Interviewer: The target is bacterial NH(3)-dependent NAD(+) synthetase, with this sequence: MTLQQQIIKALGAKPQINAEEEIRRSVDFLKSYLQTYPFIKSLVLGISGGQDSTLAGKLCQMAINELRQETGNESLQFIAVRLPYGVQADEQDCQDAIAFIQPDRVLTVNIKGAVLASEQALREAGIELERFCPWQ

The starting minibinder is: GLLMFRNADDGDTVTYRFPLPDDDIDAEAVADGLAANLRENGIDATVTVDPDDDRTITVTGPLERDDEIIAIVAAEADAFLAVLAFRRQ

Predicted structure:
């Protein structure tokens, strides 16, 4: 390989290496946290169907898969929590995210009831609320 | 969503720890609200601000109610974050 070819390869790989390095750093952070606190057995994350939560969920499942394989600890799990609120949720996007992530467990929650309970508690404390959407 | 860390030890309890994302969040208010929600659902759980980290909430409850605890904690955390985002507009 000529010096010119080495330079071209290094320049072309550097942006892709940075993205791969960021993914590896995130996965290694999650694995390191789980190893630092060995009594923790699971990661739990709300999945909205958006790109950020989908990426975060994939990184969580990757960390769990790697650590489970490395240690043999089958109690390590990633739990994806689906927070469907029909007004704002795109069901197909959430299903696509779950299919991409392949989480160990999926739990679907009716968040509307929990949100209303929290709003009532705040109103009883004298806090005035306006319309909001918690799934963005 | 809010990332949580789960422990189910050898006993009959499950523990969730989650860091609050912002220093402005009143951790005791979060803990009080979450405890009230769990109690209203008939779940005998303890919710505290971690004595060694005032940015971390710890929820401990019966392992047999684990799926209900996860559901309530995840929903309440997302609702609380939505309220805080509204207040900052």
């Amino acid at each position: 390989m000529t010096l010119q070819q080495q330079i071209i390869k290094a320049l072309g790989a550097k942006p892709q290496i940075n993205a791969e390095e960021e993914i590896r750093r995130s996965v290694d952070f999650l694995k390191s946290y789980l190893q630092t606190y060995p009594f923790i057995k699971s990661l739990v994350l709300g999945i909205s169907g958006g790109q950020d939560s989908t990426l975060a969920g994939k990184l969580c499942q990757m960390a769990i898969n790697e650590l489970r394989q490395e240690t043999g600890n089958e109690s390590l799990q990633f739990i994806a929590v689906r927070l469907p609120y029909g007004v704002q949720a795109d069901e197909q996007d959430c299903q696509d995210a779950i299919a991409f992530i392949q989480p160990d467990r999926v739990l679907t929650v009716n968040i509307k009831g929990a949100v209303l309970a929290s709003e009532q508690a705040l109103r009883e404390a004298g806090i005035e609320l306006e319309r909001f959407c918690p799934w963005q | 969503g809010l990332l949580m860390f789960r422990n189910a030890d050898d006993g009959d309890t499950v523990t969730y720890r989650f860091p609050l994302p912002d220093d402005d969040i009143d951790a005791e208010a979060v803990a009080d609200g979450l405890a009230a929600n769990l109690r209203e659902n008939g779940i005998d759980a303890t919710v505290t601000v971690d004595p060694d980290d005032d940015r971390t909430i710890t929820v401990t409850g019966p392992l047999e109610r684990d799926d209900e605890i996860i559901a309530i904690v995840a929903a309440e955390a997302d609702a609380f974050l939505a309220v805080l985002a509204f207040r900052r507009q």

Designer: Every structure and every shift in binding here comes from a computational model, with nothing measured.

Interviewer: Is binding tighter or looser after R6→V in the binder?

Designer: Looser, by prediction. R6, on the binder's first strand, makes backbone hydrogen bonds with the target's K41 and S42, and also has side-chain hydrogen bonding and packing with S42. With valine, the model cannot place the binder reliably. Losing the long polar side chain may be the cause. The starting design remains the parent sequence, the best so far, on which each variant is built.

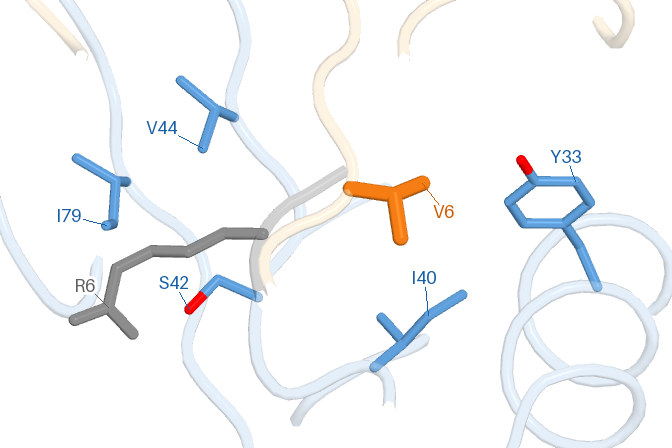
R6→V near the target's I40, S42 and V44, with the old side chain gray, the new one orange and target residues blue. Each close-up shows one of several predicted models, with close polar atoms joined by dashes; the text goes by what most predictions agree on, which may be fewer bonds.

Interviewer: What is the expected effect of A71→V?

Designer: It is expected to diminish binding greatly. A71, on the binder's second helix, rests against the target's V109, and the variant has no dependable bound structure. The fit probably leaves room for a methyl group but not a branched side chain. Alanine stays.

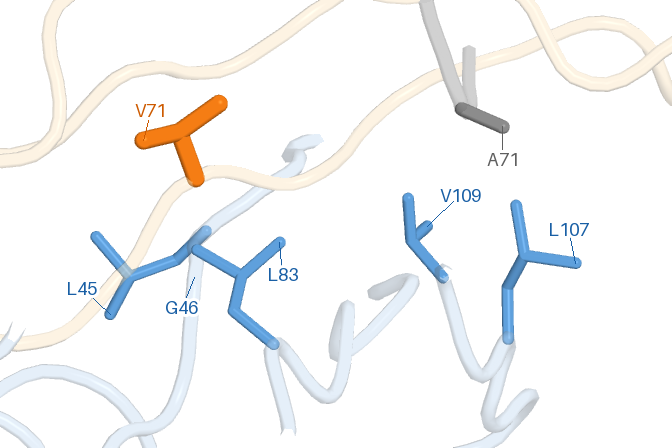
A71→V, laid onto the parent's pose, near the target's L83, L107 and V109.

Interviewer: In which direction does R17→L push binding?

Designer: Nowhere much; predicted binding stays put. R17, on the binder's second strand, has no steady partner, while leucine reaches the target's F39. The binder shifts, gaining contacts around its first strand but losing the salt bridge from its D67 to the target's R105 and the packing of its A74 on the target's V81. These may cancel, and the change is not kept.

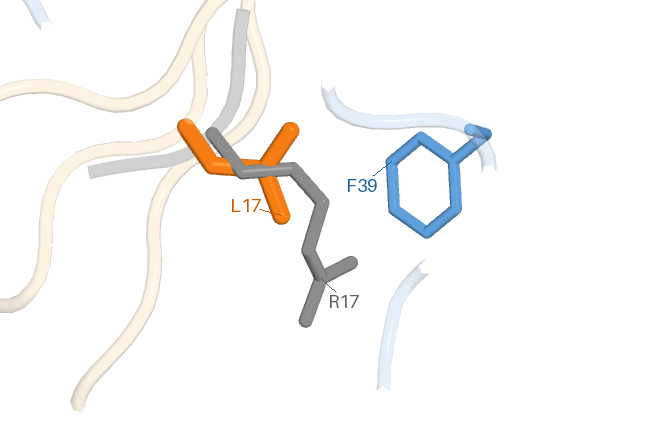
R17→L beside the target's F39.

Interviewer: Should the I70→W variant bind better or worse than the parent sequence?

Designer: Far worse, the model predicts. I70, on the binder's second helix, lies against the target's L107. With tryptophan no convincing complex emerges, which suggests the ring is too bulky for this hydrophobic patch. Isoleucine stays.

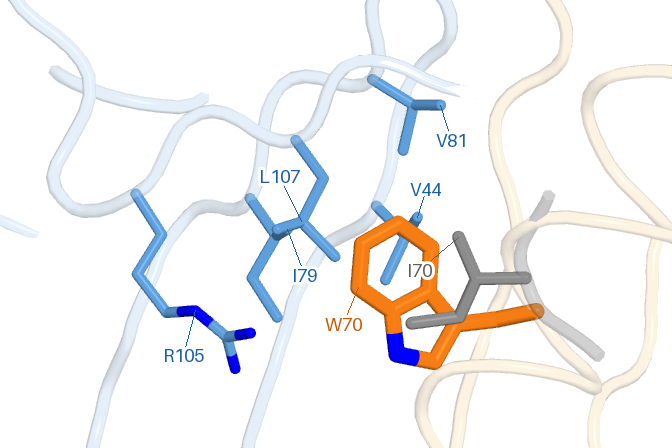
I70→W near the target's V44, I79, V81 and L107.

Interviewer: Tighter or looser after F80→L?

Designer: Tighter, in the model. Neither side chain at this second-helix position touches the target steadily, so local contacts don't explain it. Elsewhere, the binder's L2 and L3 gain contacts with the target's Q4 and I7. The smaller residue may let the binder settle differently. F80→L enters the parent sequence.

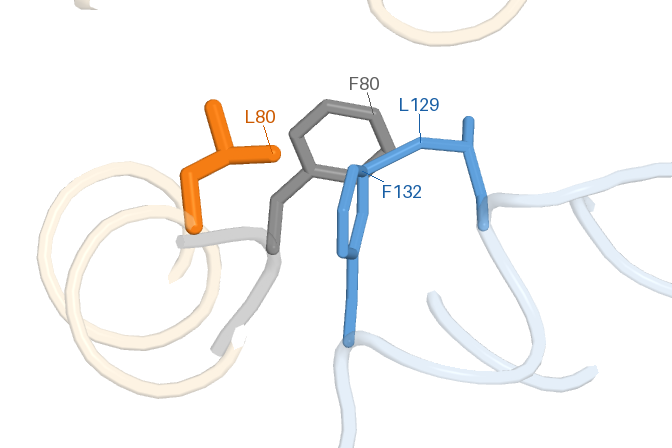
F80→L, with the old binder laid onto the new pose, near the target's L129 and F132.

Interviewer: What should E76→F do to binding?

Designer: It is expected to enhance it. E76, on the binder's second helix, hydrogen-bonds to the target's S118. Phenylalanine instead lies against both S118 and L122, and this largely nonpolar helix face probably suits a ring better than a charge. The binder's A8 also gains a backbone hydrogen bond with the target's F39 and packing on K41, while the binder's Y16 meets the target's V44. The change is carried forward.

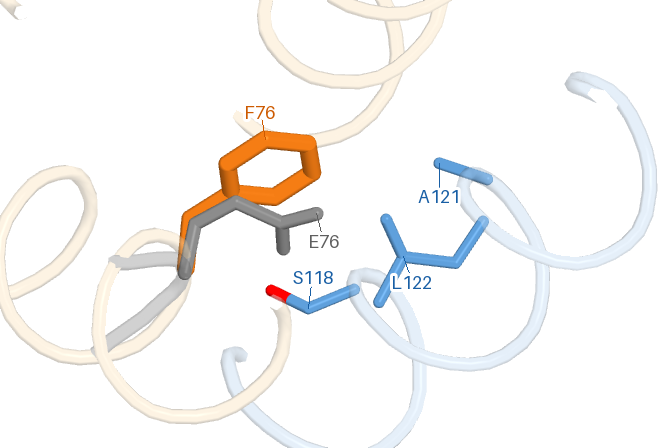
E76→F beside the target's S118, A121 and L122.

Interviewer: Which way does P19→H move binding?

Designer: Upward, by prediction. Proline, on the binder's second strand, makes no lasting contact. Histidine both hydrogen-bonds to the target's Y33 and rests against it, so a polar ring seems a good partner for that tyrosine. The parent sequence now carries F80→L + E76→F + P19→H.

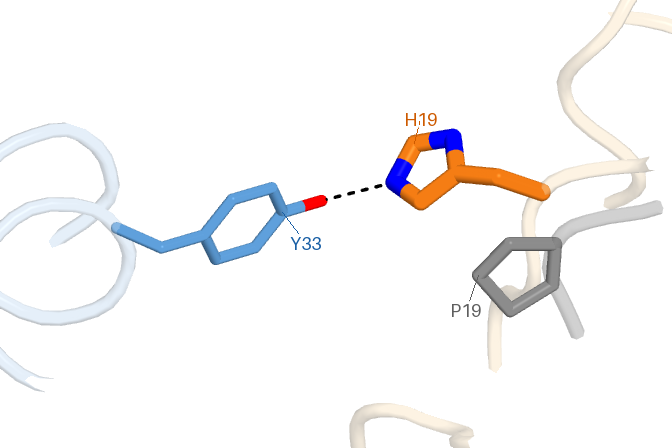
P19→H beside the target's Y33.

Interviewer: How should the M4→P variant compare with the parent sequence?

Designer: It is predicted to bind far worse. M4, on the binder's first strand, pairs backbone to backbone with the target's V44 and packs against it. The variant has no trustworthy docked position. Proline lacks an amide hydrogen and fits strands poorly, so it probably breaks that pairing. Methionine stays.

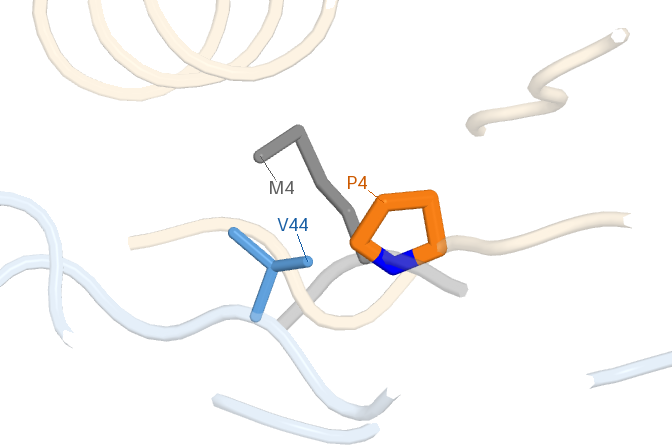
M4→P beside the target's V44.

Interviewer: Is binding tighter or looser with A79→H?

Designer: Neither, really, in the model. A79, on the binder's second helix, only grazes the target's S118, L122 and L129. Histidine packs against those and the target's E119 and W135 too. Perhaps the cost of burying a polar ring offsets the added contact. It is not kept.

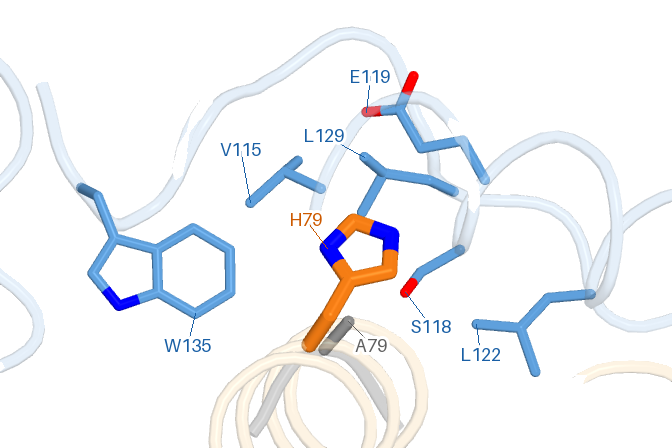
A79→H among the target's S118, E119, L122, L129 and W135.

Interviewer: What effect is expected from L2→W?

Designer: A large predicted loss. L2, in the binder's opening loop, brushes the target's V44 and L45. Tryptophan presses against those and G46, V81 and L83, while the binder's A8 and Y16 lose their contacts and its R6 comes near the target's like-charged R105. The ring may win its place by displacing the adjoining strand. Leucine stays.

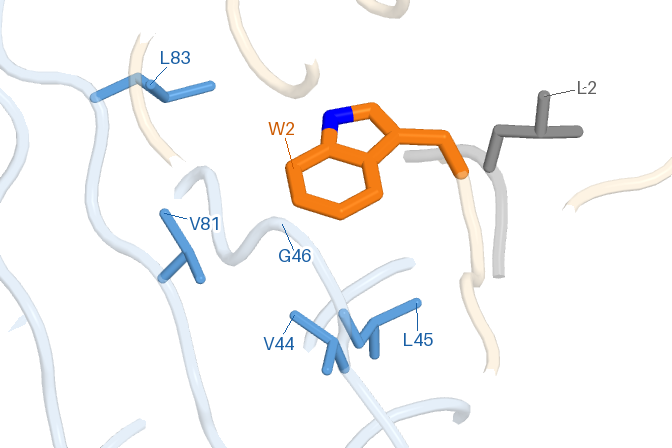
L2→W among the target's V44, L45, G46, V81 and L83.

Interviewer: In which direction does I70→W push binding on the current parent sequence?

Designer: Sharply downward, again as a prediction. The binder's I70 now nestles among the target's V44, I79, V81 and L107. Tryptophan keeps V44 and V81 but trades the others for L83 and V109, and the binder's M4 and Y16 stop packing on the target's V44. Excess bulk would explain the result in both backgrounds. Isoleucine stays.

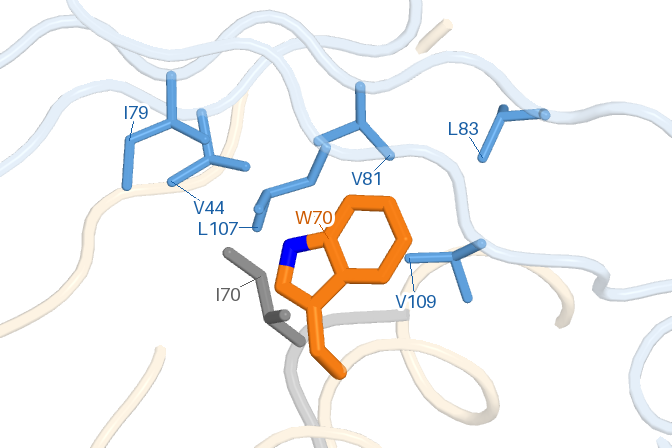
I70→W among the target's V44, I79, V81, L83, L107 and V109.

Interviewer: Should the N7→G variant bind better or worse than the parent sequence?

Designer: About the same, by prediction. N7, on the binder's first strand, leans on the target's F39, whereas glycine only skims F39, I40 and K41. The binder's A8 and Y16 contacts go, but its R6 gains contacts with the target's S42 and V44, possibly compensating. The change is not kept.

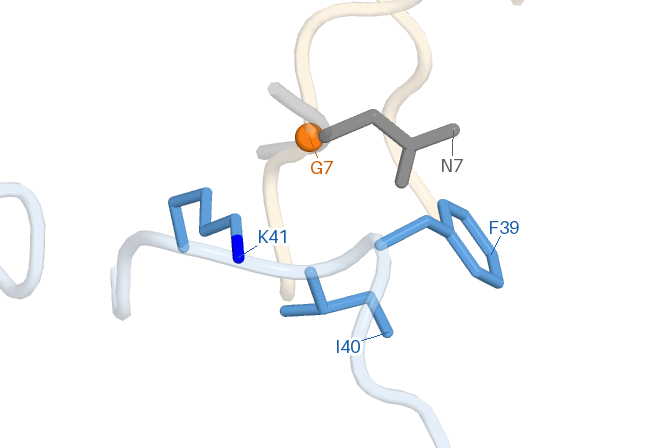
N7→G near the target's F39, I40 and K41.

Interviewer: Tighter or looser after N7→D?

Designer: Neither, as modelled. Aspartate, similar in shape to asparagine, still rests on the target's F39, with some contacts exchanged elsewhere. Taken with glycine, this suggests the amide at binder position 7 contributes little. The parent sequence is unchanged.

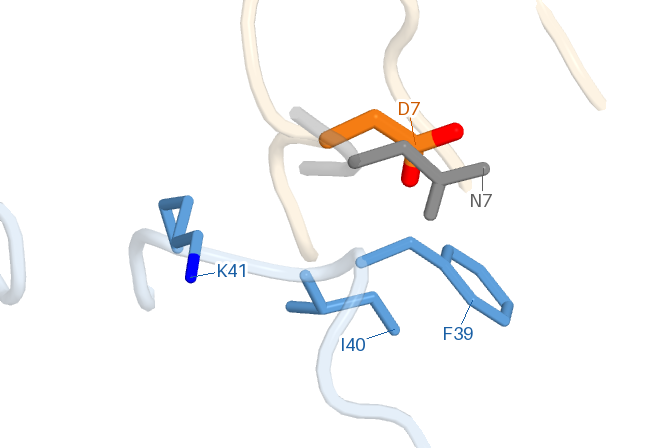
N7→D near the target's F39, I40 and K41.

Interviewer: What is the expected effect of F76→Y?

Designer: Essentially none is expected. Tyrosine covers the target's S118 and L122 as phenylalanine does, although a backbone hydrogen bond to S118 disappears. The ring seems to be what matters, and the hydroxyl finds no new partner. Phenylalanine stays.

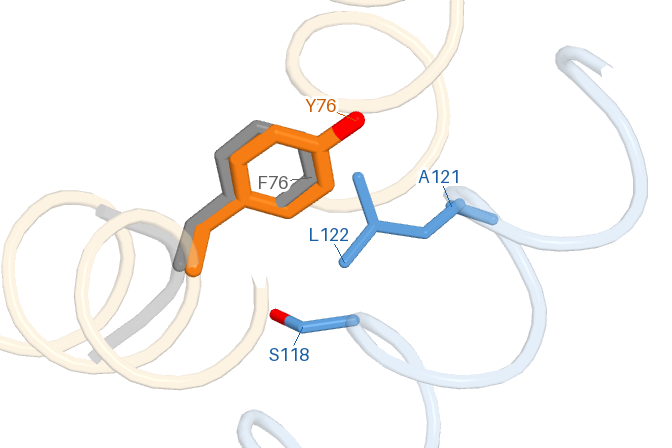
F76→Y beside the target's S118, A121 and L122.

Interviewer: Which way does F76→V push binding?

Designer: Downward, the model says. Valine touches the target's A117 and S118 but loses L122 and the backbone hydrogen bond to S118. The binder's A8 and Y16 contacts also go. Both rings reach L122, while neither valine nor glutamate does, so that reach plausibly matters. Valine is not kept.

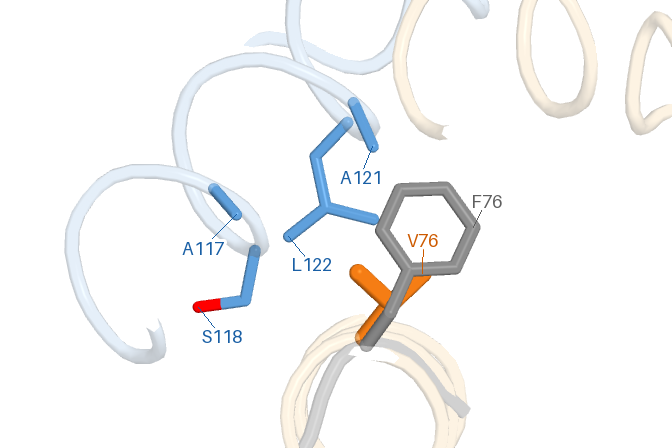
F76→V beside the target's A117, S118, A121 and L122.

Interviewer: How should the R17→I variant bind relative to the parent sequence?

Designer: Worse, by prediction. The binder's R17 lightly touches the target's Y33, Y37, F39 and I40, and isoleucine skims all but Y37. The binder's A8 loses its contacts, and its R6 nears the target's R105. But N7→G loses those A8 contacts without penalty, and leucine at 17 is neutral in the starting design, so the cause is unclear. Arginine stays.

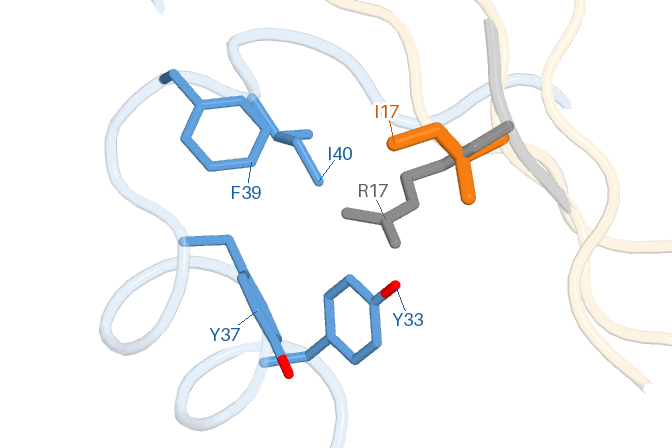
R17→I near the target's Y33, Y37, F39 and I40.

Interviewer: Is it tighter or looser with V83→A?

Designer: Neither, really, in the prediction. On the binder's second helix, alanine meets the target's L129 just as valine does, so the extra methyl groups seem dispensable. The change is not carried forward.

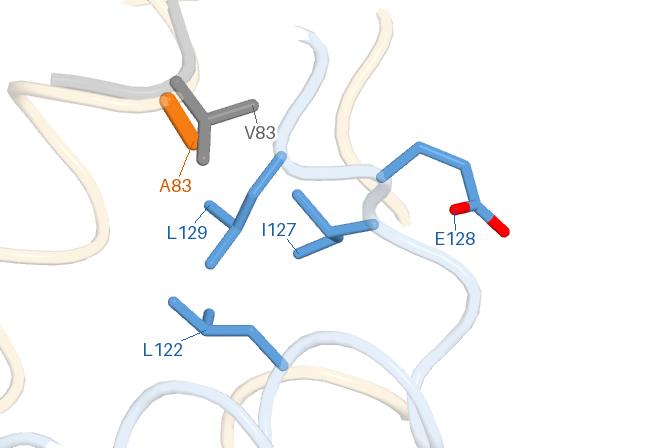
V83→A near the target's L122, I127, E128 and L129.

Interviewer: What should M4→L do to binding?

Designer: It is expected to have no real effect. Leucine preserves both the backbone hydrogen bond and the packing with the target's V44, though the binder's Y16 loses touch with that residue. Set beside proline, this suggests the position needs strand pairing more than methionine itself. The parent sequence stands.

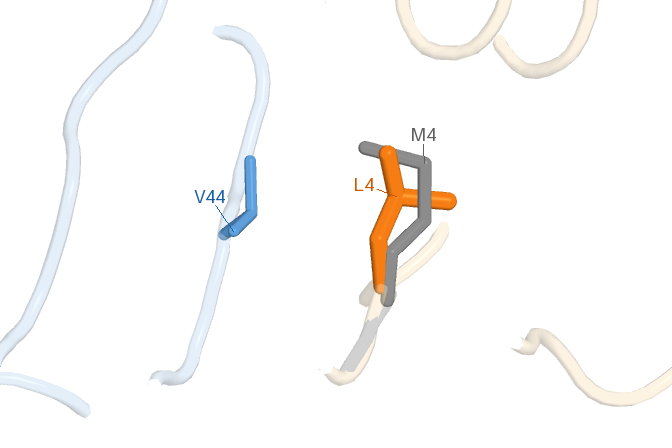
M4→L beside the target's V44.

Interviewer: Which design ranks highest overall?

Designer: The one with P19→H + E76→F + F80→L, predicted to bind far better than the start, with a confidently modelled interface. Its sequence is: GLLMFRNADDGDTVTYRFHLPDDDIDAEAVADGLAANLRENGIDATVTVDPDDDRTITVTGPLERDDEIIAIVAAFADALLAVLAFRRQ

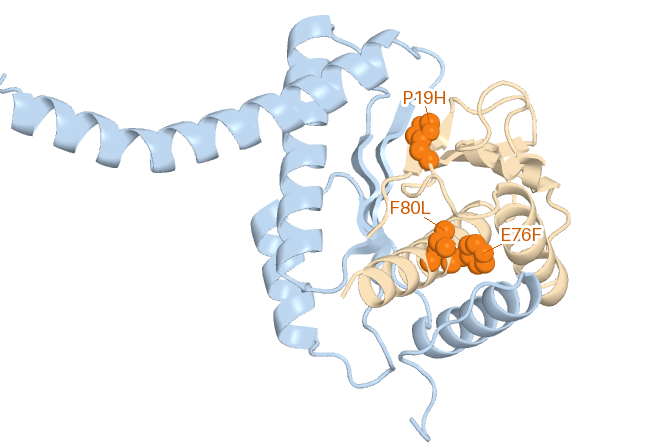
The whole final complex, with the target pale blue, the binder pale orange and the side chains of P19→H + E76→F + F80→L as orange spheres.

Interviewer: What does this target want from a binder?

Designer: The predictions favor a first strand and adjoining loop that pair with the target's backbone from F39 to V44, through binder positions 4, 6 and 8. Methionine or leucine serves at 4, and arginine does better than valine at 6. The binder's F5, never varied, lies against the target's Y33, I40 and L43.

On the second helix, they favor closely sized nonpolar side chains: isoleucine at 70 among the target's V44, I79, V81 and L107, alanine at 71 against its V109, and an aromatic ring at 76 over its S118 and L122. Leucine is preferred to phenylalanine at 80, apparently indirectly. On the second strand, histidine at 19 suits the target's Y33. Binder positions 7, 79 and 83 tolerate the changes tried.

They disfavor proline at 4, tryptophan at 2 or 70, valine at 71 or 76, and isoleucine at 17. Extra contacts alone do not ensure tighter predicted binding, so avoid bulk that unsettles the paired strand or the packing beside it.